# Nanobody variants against FAD assembly factor SdhE

The target is FAD assembly factor SdhE from a Gammaproteobacteria bacterium.

Target sequence: MCPMTDVDKNKLRWRSRRGLLELDLLLVNFVDDGFDELSPNQQGHYRRLLEEEDPDLLSWFSRSTVAEDPDFQALVEHILLRVQP

Starting nanobody, numbered sequentially along the chain: DVQLVESGGGLVQAGGSLRLSCAASGFTISDAVMYWGRQAPGKGREWVSGINAGGNRTAYASSVKGRFTISRDNAKNTLYLQMNNLKPEDTALYYCVKYSRSGYYGYYGSKSKNYWGQGTQVTVSS

Co-folded model of the target and the binder:
Amino acid sequence: MCPMTDVDKNKLRWRSRRGLLELDLLLVNFVDDGFDELSPNQQGHYRRLLEEEDPDLLSWFSRSTVAEDPDFQALVEHILLRVQP
Amino acid sequence: DVQLVESGGGLVQAGGSLRLSCAASGFTISDAVMYWGRQAPGKGREWVSGINAGGNRTAYASSVKGRFTISRDNAKNTLYLQMNNLKPEDTALYYCVKYSRSGYYGYYGSKSKNYWGQGTQVTVSS
């Protein structure tokens, strides 16, 4: 699979910035270091995840709630593994 | 030098089980985030399952959750993937990955360096 283009990655990085420090660190780092390791289908799930509201994203990534969509929850868990001891 | 050597693949009928092993050398697996990935013929790579450095958190792609279990044995420096209820769509080359980060995490342009194994083939017949 060819890597995402620089233009597409910059757009995805921009969409991943939520203006919330903790979320920004997680999501922008994931775009830089982990997104290309996903299948096209999983990449689509990430693009859909970014359409969710910031309070929901924060709640999932802080582990306060679990996302009902199993594809979203799998991504949340994957992203959190990269940064937690 | 970091090396990852996968084994345990093979031909199995649908509904069967396999356990993959990834023998690691050149680092201590309890210091690293590790993944299993797979690549089916003619398709892109797919992240399958990961385990954090502490070993107390695991994650799974939704397509395998409930069927696959990631684990490790720190004394043997070995990562495992237990695969149950295998399906033909699980047919792929399975590889383990050591994820590395250097510098500040994330924003300051640090580059991670992933180390990949050669892979072990899993073929699930219908």

Every structure and every effect on binding described here is a computed prediction, not a measurement.

## CDR3 and CDR2 beside Leu81 and Arg82

The first variant carries Y99F in CDR3, where Tyr99 packs against the target's Arg82 and hydrogen-bonds to it. Incorporating Y99F is predicted to reduce affinity sharply. No reliable pose emerges, perhaps because phenylalanine keeps the ring but offers nothing polar to a charged neighborhood.

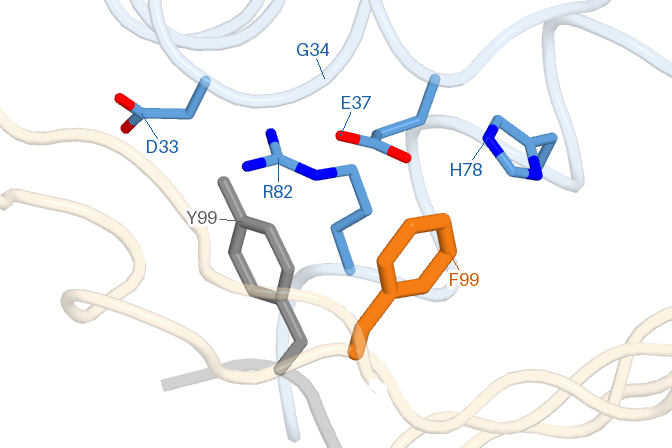
Y99F near target Asp33, Glu37 and Arg82, with the old side chain gray, the new one orange and target residues blue. Only one of the repeated predictions is pictured each time, with dashes for its possible hydrogen bonds; only those that persist from model to model count as bonds in the text.

I51L and G54E change CDR2, where Ile51 grazes the target's Leu81 and Gly54 its Pro85. With both, the binder appears to bind much less tightly in the model. Its placement is uncertain, and neither mutation can be blamed individually.

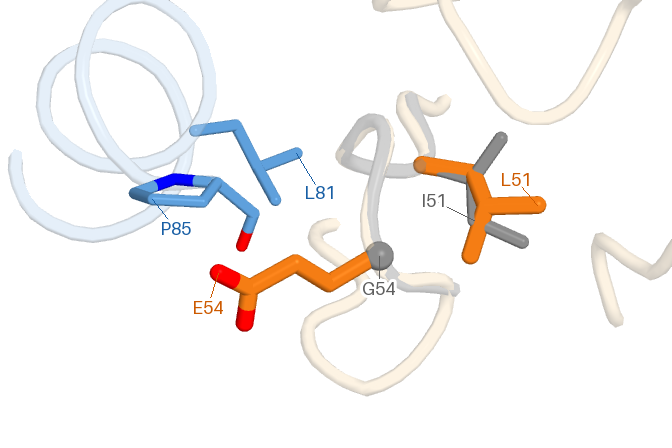
I51L and G54E on the incumbent's pose, beside target Leu81 and Pro85.

## CDR1

I29V shortens a CDR1 residue with no stable target contact. Once I29V is introduced, the binder becomes a much tighter predicted binder, and this variant is the new incumbent. Val29 makes no stable contact either, but the binder's Trp47 gains a backbone hydrogen bond with target Glu37, and its Tyr108 packs against target Asp24 and Leu25. Some packing on target Leu81 and Pro70 is lost. The effect is probably indirect, through how the loops settle.

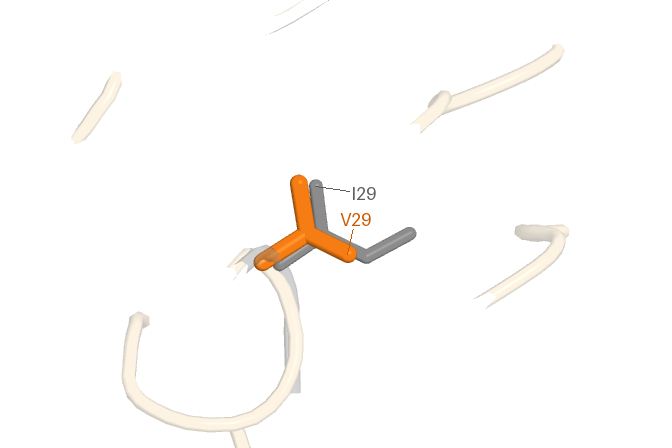
I29V, with no target residue close enough to draw.

Y35L replaces a CDR1 tyrosine that brushes target Glu37 and Arg82, while S102R changes a CDR3 serine with no lasting contact. Incorporating the pair is expected to reduce affinity greatly. No dependable pose results, and the cause could be the lost ring, the added positive charge or both.

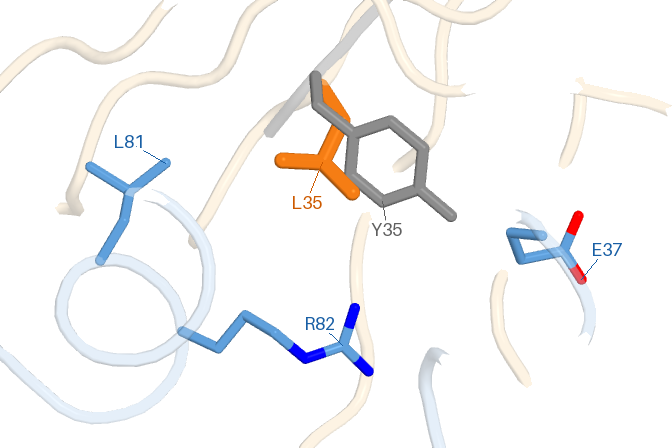
Y35L on the incumbent's pose, near target Glu37, Leu81 and Arg82.

## CDR2 and CDR3 around the helix bearing His78

N56G removes a CDR2 side chain that has no steady partner, and Y99E replaces the ring resting on target Arg82. With these mutations, the binder appears to bind just as tightly in the model, so the incumbent stays. Glu99 forms a salt bridge with Arg82, and the binder's Ala59 gains packing on target His78 and Leu81. The charge pair may compensate for the ring, though N56G is not separated out.

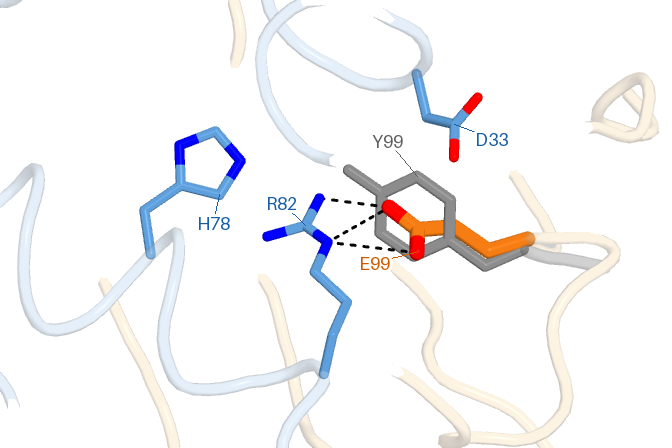
Y99E near target Asp33, His78 and Arg82.

G50S adds a side chain in CDR2, where Gly50 lightly touches target Leu81. Once G50S is introduced, the binder becomes a far weaker predicted binder. The model cannot place it confidently, suggesting that there is little room here even for serine.

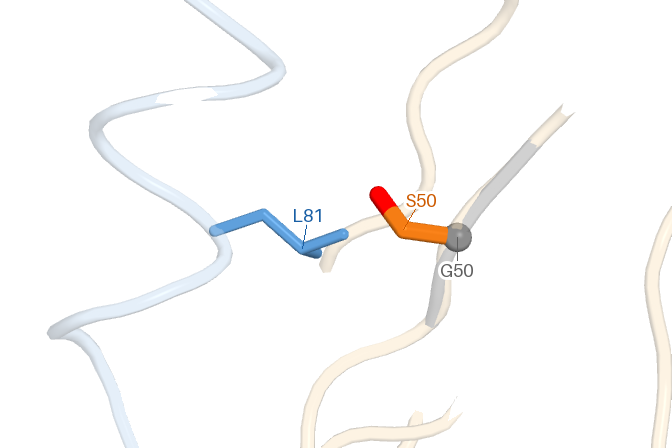
G50S on the incumbent's pose, beside target Leu81.

Y105F removes the hydroxyl from a CDR3 tyrosine that just reaches target Val83. Incorporating Y105F is predicted to reduce affinity substantially. Phe105 has no steady contact. The binder's Ala53 picks up target Pro85, while its Tyr108 leaves target Asp24, Leu25 and Val28. CDR3 may rearrange, but these contacts do not establish the cause.

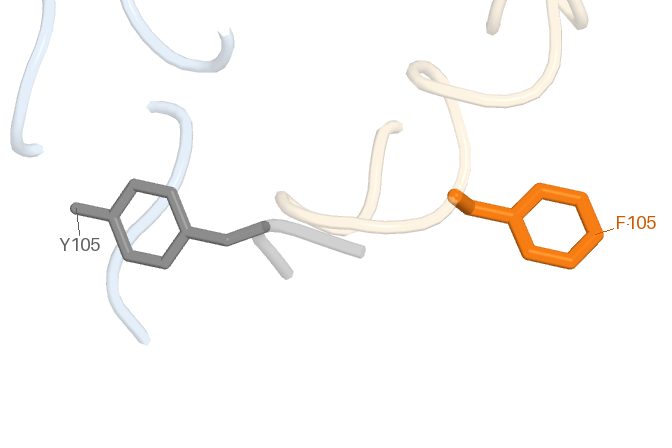
Y105F, with the incumbent laid onto the new pose and no target residue close enough to draw.

Y99M puts a flexible, nonpolar chain where Tyr99 packs on target Arg82. With Y99M, the binder appears to bind far less tightly in the model. As with phenylalanine, no trustworthy pose forms, so hydrophobic bulk alone seems insufficient here.

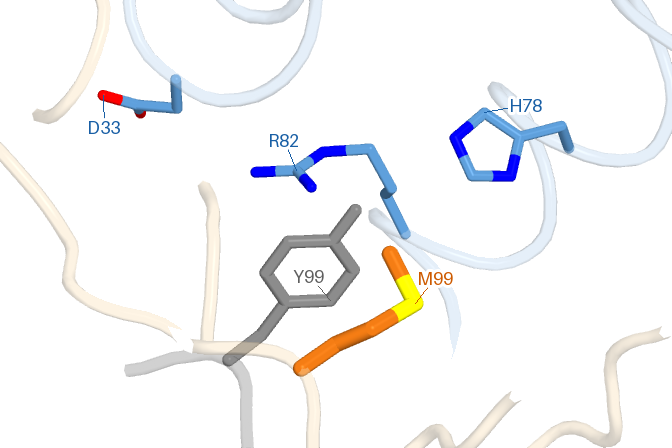
Y99M near target Asp33, His78 and Arg82.

G54S changes the glycine skimming target Pro85, and S102H enlarges a serine with no regular partner. Once both are introduced, the binder becomes a much weaker predicted binder, without a reliable pose. Both positions have now appeared in two unfavorable pairs. They may need to stay small, but neither is tested alone.

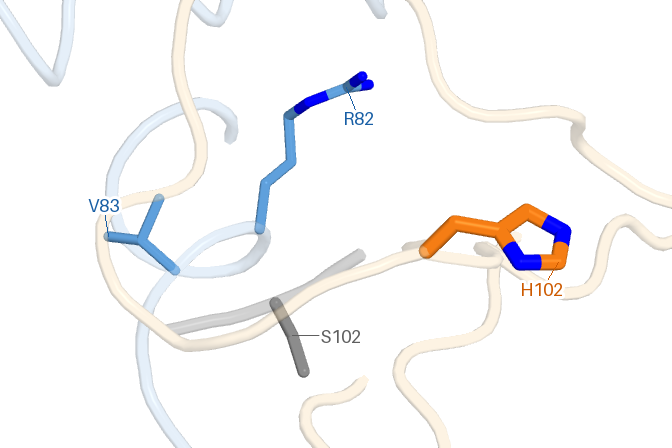
S102H on the incumbent's pose, near target Arg82 and Val83.

I51V trims the residue grazing target Leu81, and Y99F again alters the ring on target Arg82. Incorporating both is expected to reduce affinity steeply. The pose is again uncertain. Y99F alone does the same to the starting design, so this says little about Val51.

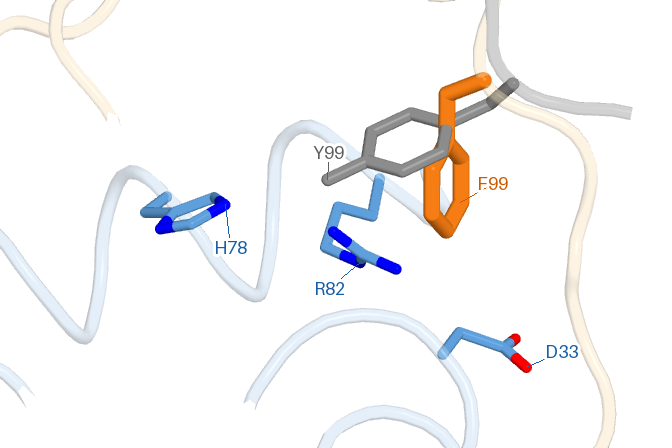
Y99F on the incumbent's pose, near target Asp33, His78 and Arg82.

Y105V swaps the tyrosine at the edge of target Val83 for a small branched residue. With Y105V, the binder appears to bind about as tightly in the model, and the incumbent is kept. Val105 has no stable contact, and the binder's Tyr108 again leaves target Asp24 and Leu25. Neither that packing nor the Tyr105 hydroxyl seems essential, which leaves the Y105F result unexplained.

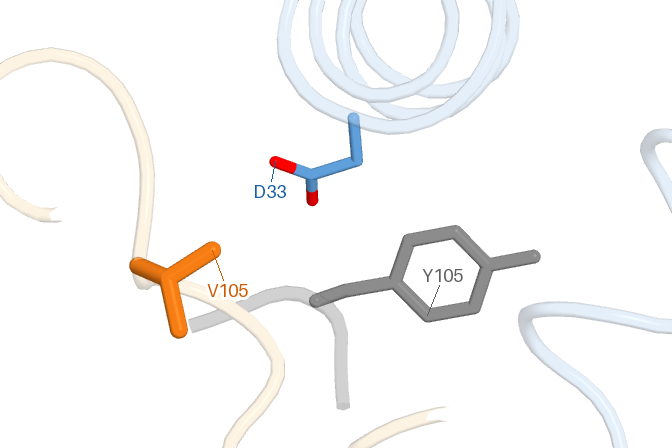
Y105V near target Asp33, with the incumbent laid onto the new pose.

## The patch around Asp33, Glu37 and Arg82

Y99K puts a positive charge in place of the tyrosine lying against target Arg82. Once Y99K is introduced, the binder becomes a tighter predicted binder, and this variant takes over as incumbent. Lys99 forms a salt bridge with target Glu37, hydrogen-bonds to the backbone of target Asp33 and still packs on Arg82. The backbone of the binder's Ser100 also bonds to Arg82, while its Tyr108 and Trp116 lose some packing. Reaching the acidic patch apparently outweighs having a like charge nearby.

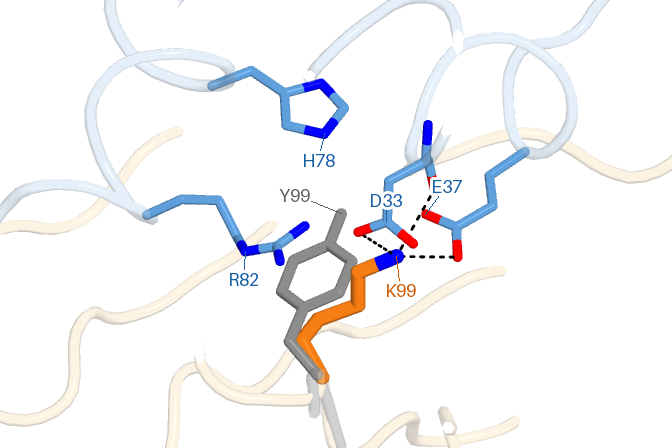
Y99K among target Asp33, Glu37, His78 and Arg82.

V33T changes a CDR1 valine that packs on target Leu81 and Arg82, and N56G removes an asparagine now brushing target Pro85. Incorporating both is predicted to leave affinity about the same, so neither is kept. Thr33 still packs on Arg82 and hydrogen-bonds to the Leu81 backbone, while Gly56 has no steady contact. The binder's Asn52 and Ser102 gain contacts with target Gln84 and Arg82, respectively. New polar bonds may simply offset the lost hydrophobic packing.

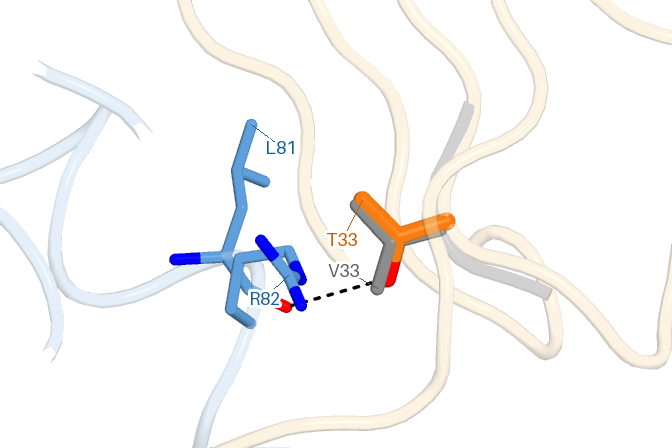
V33T beside target Leu81 and Arg82.

G103L and K113S both lie in CDR3, where Gly103 only grazes target Asn29 and Lys113 has no stable partner. With this pair, the binder appears to bind more tightly in the model, and both mutations enter the incumbent. Neither new residue makes a steady target contact, so the contacts explain neither the gain nor which mutation supplies it.

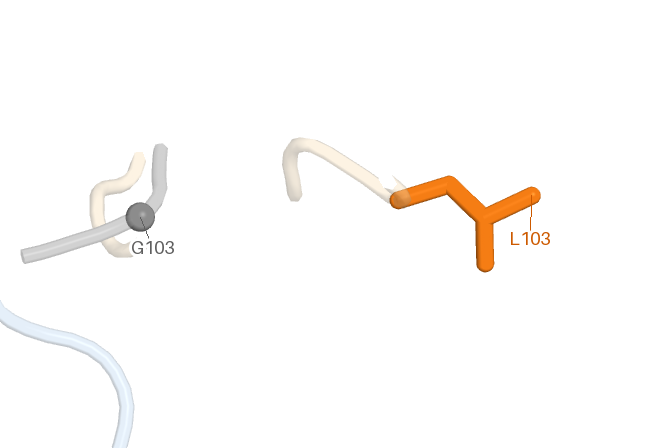
G103L, with the earlier binder laid onto the new pose and no target residue close enough to draw.

K99E reverses the charge of Lys99, which now forms salt bridges with both target Asp33 and Glu37. Once K99E is introduced, the binder becomes a weaker predicted binder. Glu99 pairs with target Arg82 instead. The binder's Lys65 gains a salt bridge with target Glu77, and its Tyr35 loses packing on target His78. Glutamate finds a partner, but the two acids seem to be the better match.

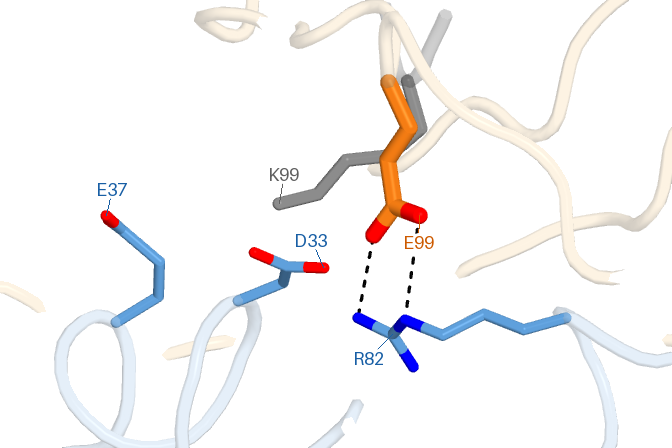
K99E among target Asp33, Glu37 and Arg82.

K99N replaces the same bridging lysine with a short, neutral amide. Incorporating K99N is predicted to reduce affinity sharply. Asn99 hydrogen-bonds to target Arg82 and the pose shifts, with the binder's Tyr104 meeting target Val83 and its Tyr35 leaving target His78. Polarity without charge or reach seems inadequate.

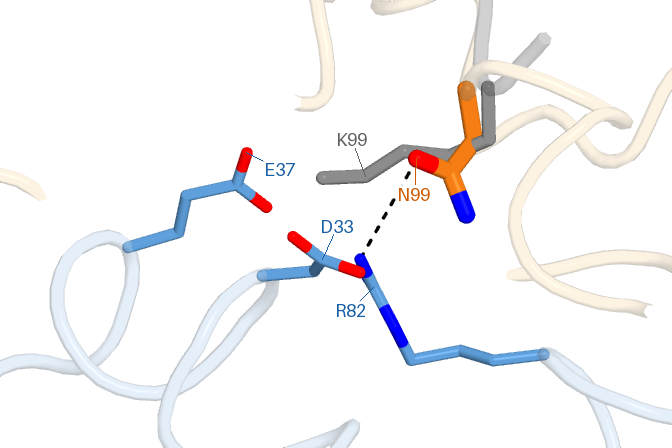
K99N among target Asp33, Glu37 and Arg82.

## The whole interface

The best design carries I29V, Y99K, G103L and K113S. It has a confidently modelled interface and is predicted to bind far more tightly than the starting nanobody.

Its sequence: DVQLVESGGGLVQAGGSLRLSCAASGFTVSDAVMYWGRQAPGKGREWVSGINAGGNRTAYASSVKGRFTISRDNAKNTLYLQMNNLKPEDTALYYCVKKSRSLYYGYYGSKSSNYWGQGTQVTVSS

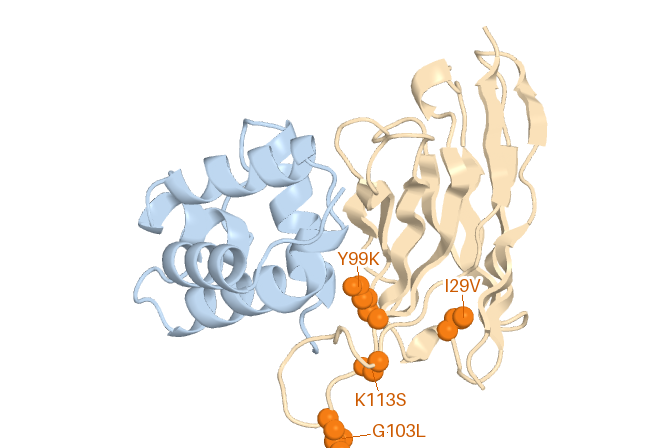
The final complex, with the target pale blue, the binder pale orange and side chains that differ from the start as orange spheres.

The predictions favor lysine at binder position 99, long and positive enough to bridge target Asp33 and Glu37. Tyrosine or glutamate facing target Arg82 is less favorable, and phenylalanine, methionine and asparagine are best avoided.

On the target's helix, Leu81 is covered by binder Val33, Tyr35, Asn52 and Ala59, His78 by the aromatic Tyr35 and Trp47, and Arg82 by Tyr108. Polar framework contacts complete the site: binder Arg45 bonds to target Asp36 and Ser39, Trp47 to Gln42, and Ser62 to Asp71. Most of these binder residues are never varied, so their importance is inferred from the structure.

Away from the main contacts, the predictions favor valine at binder position 29, Leu103 together with Ser113, glycine over serine at 50, and tyrosine or valine over phenylalanine at 105. They also suggest caution at 35, 51, 54 and 102, although those positions change only in pairs.